# Recognition of a Fido domain by a helical minibinder

Target, a Fido domain-containing protein from Eubacteriales (possibly one domain of it): MTTLLDEYNAADKHDLHGLAKFHADYEAIHPFQDGNGRTGRLILFKECLKNDIIPFVVNDSRKAEYYHALNTAQTKQDYSLLERFFREEQTEYRQQVEGFLPPVEK

Starting design, a minibinder of 74 residues: SNQALADALLAQSLVKFIFREFYRLAKKAKKNGRRLSKKNRQFLRRAKKLVKKVEKDPAKADEAVDFMLDFIAQ

Predicted starting complex, target first:
């Protein structure tokens, strides 16, 4: 935990790759504390907001894909599946919270 | 136990932070002349009450996390 936090806190700002790595490492450490990784996903949501990244949630219909991407990140240190999964969920979530977000400039 | 309390306090801080962010966004939307839906107004009202419960009793934090996750997953 301390090494994970030290590595994460060394950067002033994080992109989606940095959040994917942190999330995968966090969930590997805390598999027993909340049973379903709920706290880790809530932390991920908070860190998205903090870093000006569109937040998202893991939809129940896609949980198997999420766990596969998470396992690939944890066992092979290949975060590409997890990042793709996050981007797809971001598209879905943006529509749900549009009333809360500021207008997008285009 | 100390671990259970630590988990509850972490959940409390997360719920409070997320509520503050949605509250700020709601104020910004109102300032820009945008009307929140009935669902979003109901969420904010219920979330505010739930956050206050968690402040008094961190053991309620799991309920608050579930409420927040259910709303943001809609």
């Amino acid at each position: 935990m301390t090494t994970l936090l030290d590595e994460y806190n060394a950067a002033d700002k994080h992109d989606l790759h940095g959040l994917a790595k942190f999330h995968a490492d966090y969930e590997a450490i805390h598999p027993f504390q909340d049973g379903n990784g709920r706290t880790g996903r809530l932390i991920l949501f908070k860190e998205c907001l903090k870093n000006d990244i569109i937040p998202f949630v893991v939809n129940d219909s896609r949980k198997a894909e999420y766990y596969h991407a998470l396992n690939t990140a944890q066992t092979k240190q290949d975060y590409s599946l997890l990042e793709r999964f996050f981007r797809e969920e971001q598209t879905e979530y943006r529509q749900q919270v549009e009333g809360f977000l500021p207008p997008v400039e285009k | 136990s100390n671990q259970a309390l630590a988990d509850a306090l972490l959940a409390q801080s997360l719920v409070k932070f997320i509520f503050r962010e949605f509250y700020r966004l709601a104020k910004k939307a109102k300032k820009n002349g945008r009307r929140l839906s009935k669902k979003n107004r109901q969420f904010l009202r219920r979330a505010k009450k739930l956050v206050k419960k968690v402040e008094k009793d961190p053991a309620k934090a799991d309920e608050a996390v579930d409420f927040m996750l259910d709303f943001i997953a809609q």

The site is a largely helical surface of the target, with R38, L42, I43, K46 and L49 along one stretch and loops around H30, V57 and F100 nearby. Every structure and binding outcome here comes from calculation, and none from an assay. Each variant is compared with the parent sequence, the best design up to that point. Swaps are always in the binder, and the residues they touch belong to the target.

## The first helix, L49 and the loop around F100

The starting design has no reliable pose, so its contacts cannot be assigned. One variant makes two swaps in its first helix, E21→F and N32→A. Predicted binding is greatly improved, and the variant becomes the parent sequence. F21 rests on the target's L49, while A32 finds no lasting partner. Replacing a carboxylate with a nonpolar ring beside a leucine is a plausible source of the gain, although the two swaps are not tested apart.

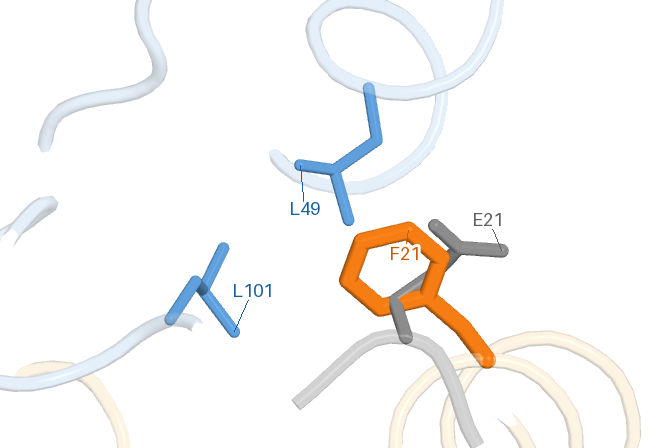
E21→F near the target's L49 and L101, with the old side chain in gray, the new one in orange and target residues in blue. Only one of the repeated predictions is pictured each time, with dashes for its possible hydrogen bonds; the description keeps to bonds found in a majority of the models.

Q12→R alters a first-helix residue that has no stable contact with the target. The calculation disfavors it. R12 also finds no partner, though the binder's L36 and L44 now reach F100 and its Q74 forms a backbone hydrogen bond to Q96. These added contacts leave the decline unexplained.

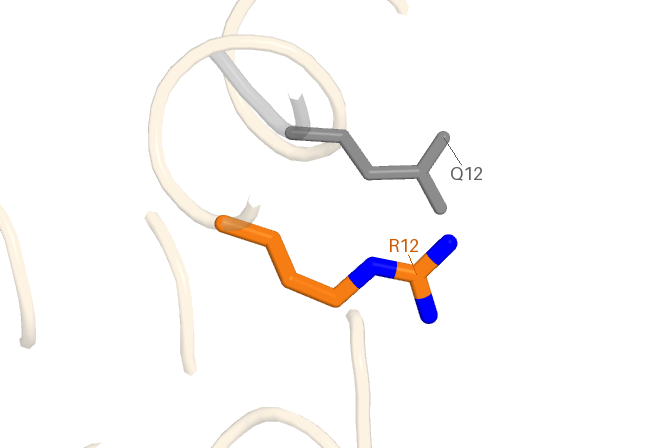
Q12→R, with no target residue near enough to be drawn.

L25→Q replaces a first-helix leucine that lies against the target's L101. The modelled interface improves, and the swap is carried forward. The pose shifts, with Q25 settling on F100 and the binder's F21 reaching P102. Glutamine can lay its methylene groups on a ring while keeping its amide in water, which may suit this loop, but the gain could equally come from the new pose.

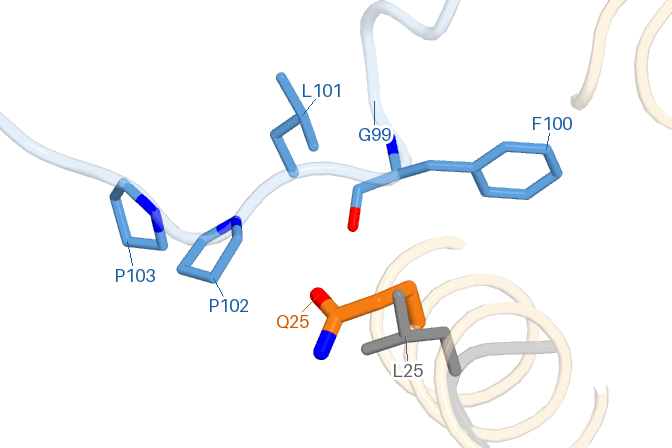
L25→Q beside the target loop from G99 to P103.

F21→N comes together with D70→S. In the parent sequence, F21 touches L49 and P102, and D70, in the third helix, forms a salt bridge with the target's R38. Predicted affinity is much lower. N21 keeps only L49, S70 has no lasting partner, and the binder's L10 and F17 lose I43 and L49 respectively. Removing either the ring or the charge pair could be costly, and their shares cannot be separated.

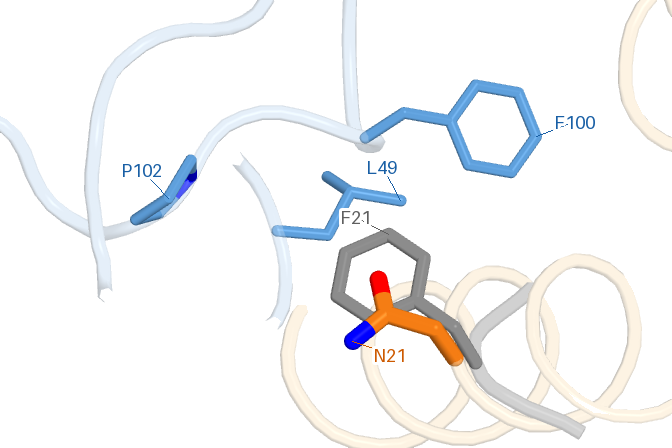
F21→N near the target's L49, F100 and P102.

Another variant combines Q3→H, at a first-helix residue that only grazes the target's H30, with F21→M, at the ring lying on L49 and P102. The modelled interface deteriorates sharply, and no reliable pose remains. Flexible methionine may be a poor substitute for a flat ring, though H3 could also contribute.

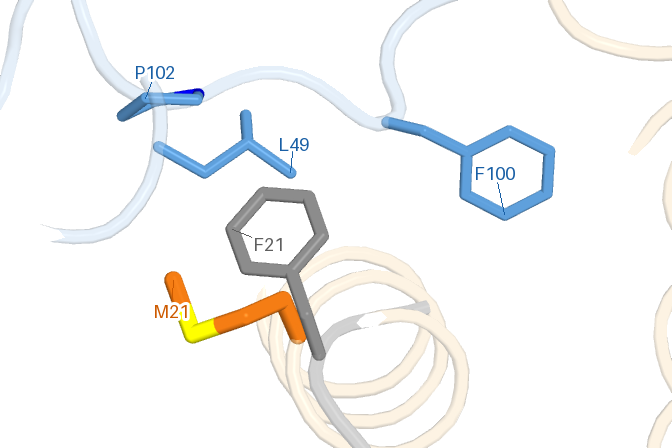
F21→M with the target's L49, F100 and P102.

## The R38–L42 patch and the ring beside L49

L69, in the binder's third helix, lies on the target's R38 and L42. With L69→W, predicted binding is reduced. Tryptophan keeps both partners and extends to R41 and V57, but the binder's I72 loses its own contact with V57. The bulky indole probably crowds a neighbor out of place, so its wider reach brings no net benefit.

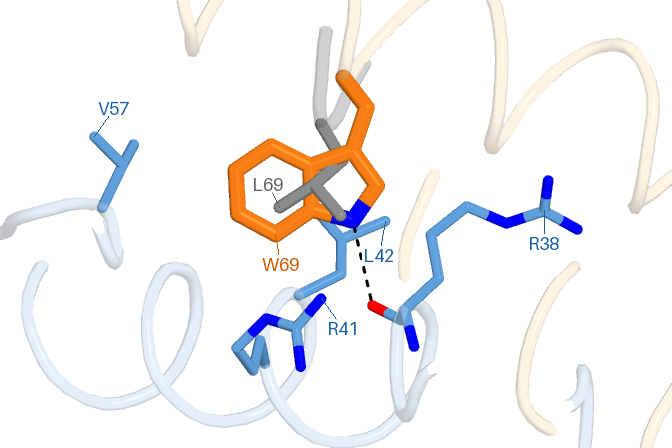
L69→W among the target's R38, R41, L42 and V57.

L69→R puts a positive charge on the same spot against R38 and L42. This swap is strongly disfavored by the calculation. R69 still touches R38 but brings like charges close together, and it no longer covers L42. In the first helix, L10 loses I43, F17 loses L49 and F21 loses P102. Repulsion and lost nonpolar packing probably unsettle the binder well beyond the swapped position.

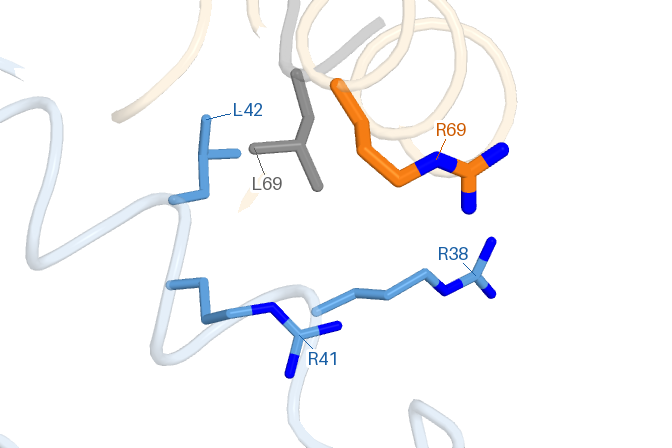
L69→R beside the target's R38, R41 and L42.

F21→Y adds a hydroxyl to the ring that touches L49 and P102. Predicted binding is essentially unchanged, and the parent sequence keeps F21. Tyrosine retains L49 but not P102, which suggests that an aromatic ring on L49 matters more than the proline contact.

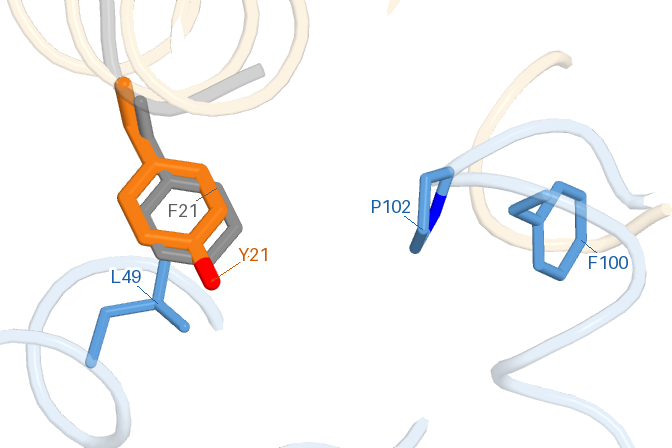
F21→Y near the target's L49, F100 and P102.

F21→M, again replacing the ring on L49 and P102, is now paired with V65→I, at a third-helix residue touching L42. Predicted affinity falls steeply, and the binder has no dependable pose. Both variants containing M21 lose the pose despite different accompanying swaps. That points toward methionine as the cause, though it is never tested alone.

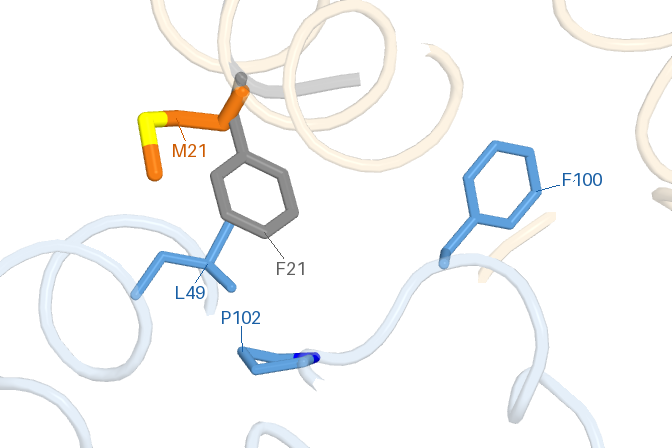
F21→M beside the target's L49, F100 and P102.

## Around L42, I43 and the H30 loop

L14→I and A29→D both fall in the first helix. L14 sits against the target's L42, I43 and K46, while A29 only brushes G99. The modelled interface deteriorates. I14 keeps the same partners and D29 skims G99 and F100, but L10 loses I43, F17 loses L49 and Q25 loses F100. Isoleucine branches close to the backbone and aspartate is a weak helix former, so either might disturb how the helix sits.

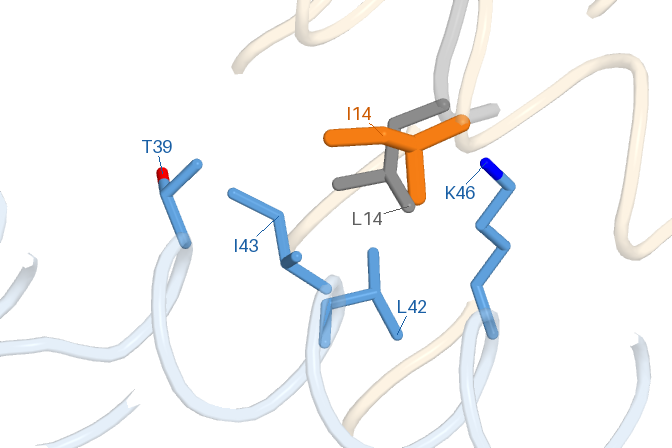
L14→I against the target's T39, L42, I43 and K46.

L10→K changes a first-helix leucine nestled against Y26 and I43. Predicted affinity is lower. Lysine leaves both partners and makes only glancing contact with the target's M1, while F17 loses L49 and F21 loses P102. A charged side chain likely cannot replace leucine's fit on this nonpolar patch.

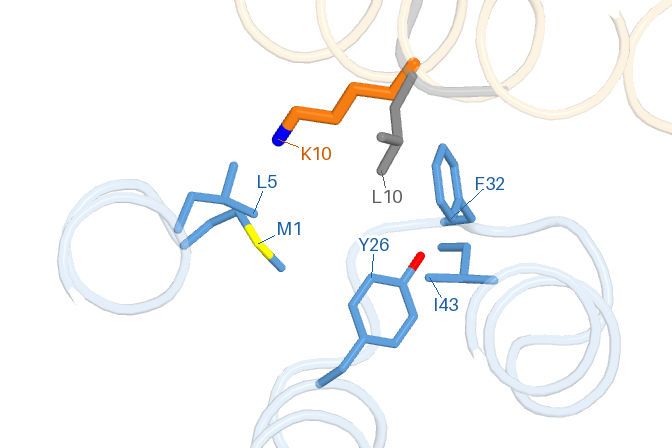
L10→K near the target's M1, L5, Y26, F32 and I43.

K39→P lies in the binder's second helix, where the lysine has no consistent target contact. Predicted binding stays about level, and the swap is not kept. P39 likewise has no partner. Proline often disrupts helices, but this position, with no direct role in the interface, appears to tolerate it.

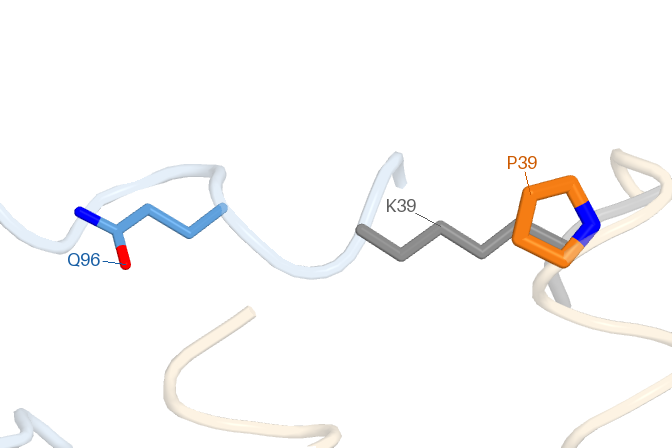
K39→P with the target's Q96.

M68→L exchanges one nonpolar residue for another where the third helix meets L42. The calculation disfavors the variant. L68 still touches L42, yet L10 loses I43 and F21 loses P102. Methionine's unbranched chain may fit here in a way that lets the first helix sit better.

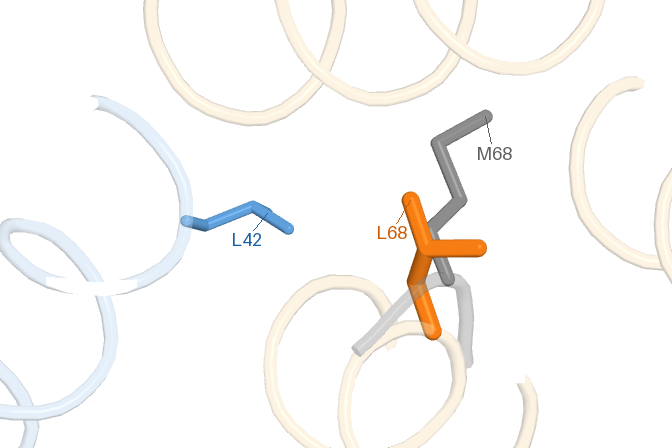
M68→L next to the target's L42.

Q3→S and D7→L replace two residues near the start of the first helix, each in only marginal contact with H30. Predicted affinity is about the same, so the parent sequence stands. S3 has no lasting partner, L7 lies on P31 and F32, and the binder's A11 also reaches F32. The extra nonpolar contact may be worth little at this edge, or the two swaps may offset each other.

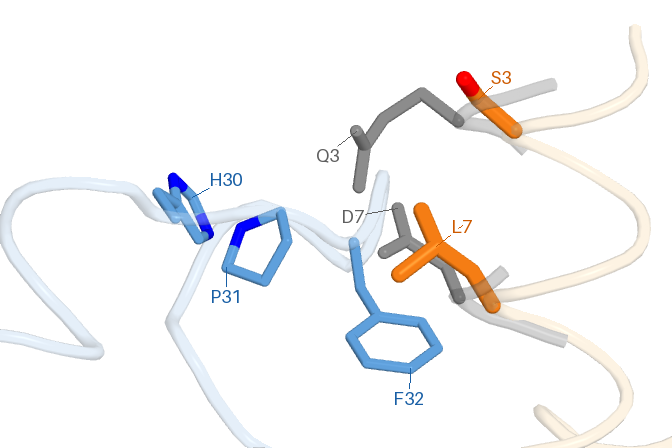
D7→L and Q3→S beside the target's H30, P31 and F32.

## The target surface from R38 to K50

L69→I keeps the size of the side chain on R38 and L42 but moves its branch point. Predicted binding is reduced. I69 has the same partners, while the binder's F17 loses L49. Since both a larger residue and an isomer fare worse than leucine, this position seems to select for shape as well as nonpolar character.

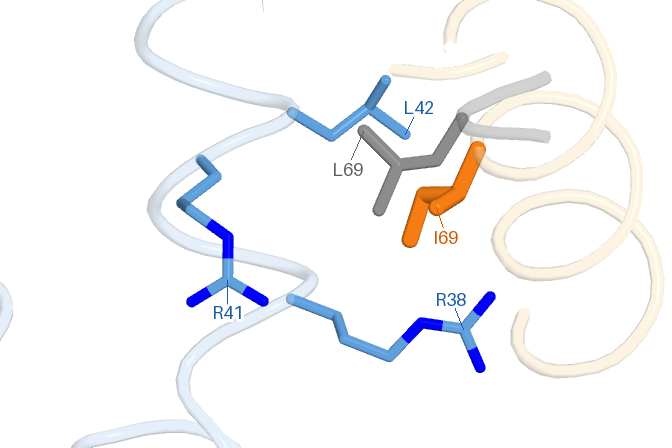
L69→I with the target's R38, R41 and L42.

F17→W enlarges a first-helix ring that lies across K46, L49 and K50. Predicted affinity is higher, and this variant becomes the parent sequence. W17 touches the same residues. The broader indole probably covers the leucine and the aliphatic stems of the lysines more fully, and it may also interact favorably with their positive charges.

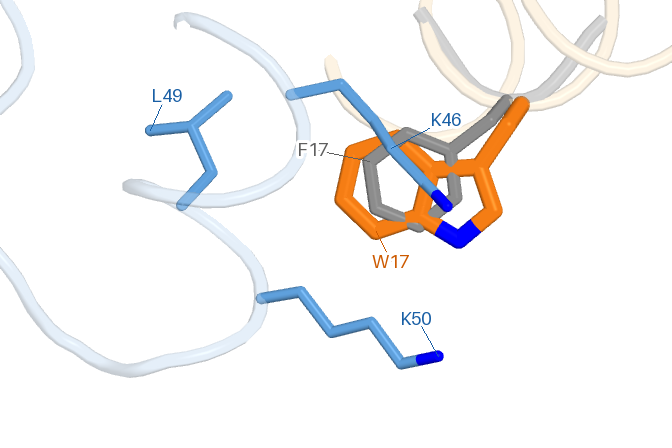
F17→W against the target's K46, L49 and K50.

L10→M and L69→D replace the leucine on Y26 and I43 and the leucine on R38 and L42. The pair is disfavored by the calculation. M10 touches Y26 and the target's M1 but loses I43, and D69 only grazes R38 and L42. Although opposite in charge to R38, the aspartate forms no salt bridge with it. Weaker nonpolar packing at either position could account for the result.

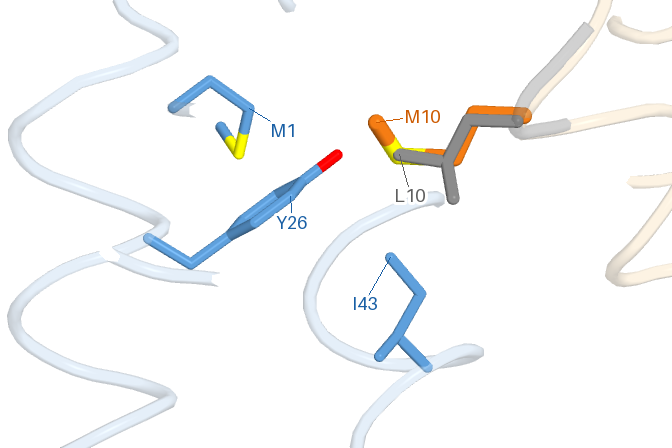
L10→M near the target's M1, Y26 and I43.

L14→F enlarges the residue on L42, I43 and K46, while V65→A shrinks another that touches L42. The modelled interface deteriorates greatly. F14 keeps leucine's partners, and A65 touches R38 and L42. Around them the packing rearranges: the binder's I18 gains F45 and L49, its F22 trades L101 for L49, L10 loses Y26 and M68 loses L42. The altered volumes probably disrupt the fit around L42, though neither swap can be singled out.

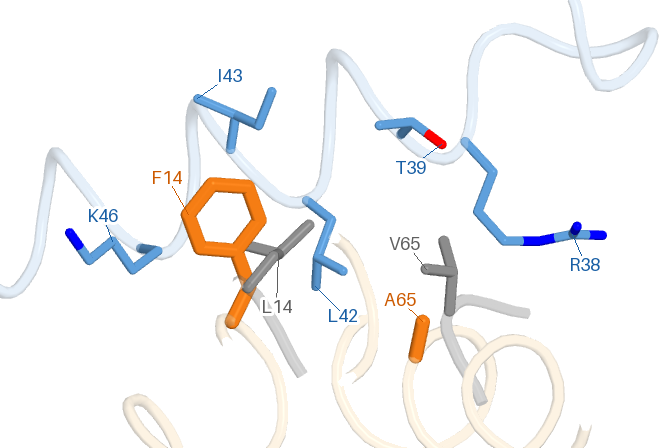
L14→F and V65→A around the target's R38, T39, L42, I43 and K46.

## What the target favors

The best design carries F17→W, E21→F, L25→Q and N32→A. Its predicted binding is greatly improved over the start, and its interface is modelled with confidence.

Final sequence: SNQALADALLAQSLVKWIFRFFYRQAKKAKKAGRRLSKKNRQFLRRAKKLVKKVEKDPAKADEAVDFMLDFIAQ

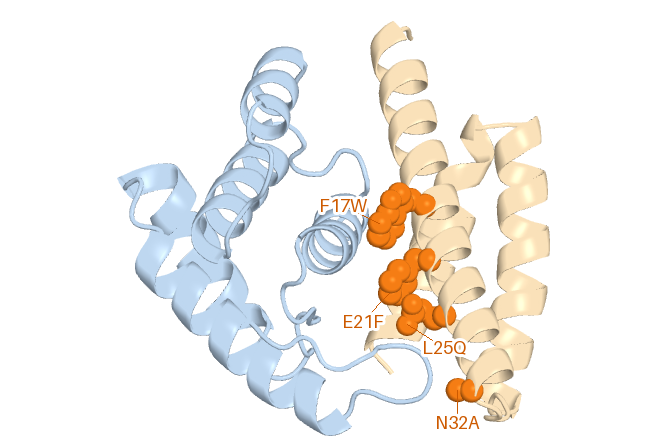
The final complex, with the target in pale blue, the binder in pale orange and side chains that differ from the start as orange spheres.

The predictions favor a nonpolar face built from the binder's first and third helices. L14, I18, V65, M68 and L69 gather around the target's L42, and L10 covers Y26 and I43. Leucine is preferred at 10 and 69 over the alternatives tried, as is methionine at 68. Evidence for L14 and V65 comes only from paired swaps. Around L49 the calculation favors aromatic rings, with tryptophan at 17 and phenylalanine or tyrosine at 21.

The binder's D66 and D70 form salt bridges with R38, suggesting that acidic residues belong beside that arginine while L69 lies against it. F22, N40 and F71 meet F100, I72 and A73 meet V57, and I72 also touches F45 and makes a backbone hydrogen bond to Y93. Glutamine is favored over leucine at 25, although it holds no steady contact in the final model.

The predictions argue against positive charge at 10, 12 or 69, against extra bulk at 69 and, less directly, against giving up the ring at 21. Even conservative swaps near L42 can lower predicted affinity, and touching more of the target does not by itself raise it.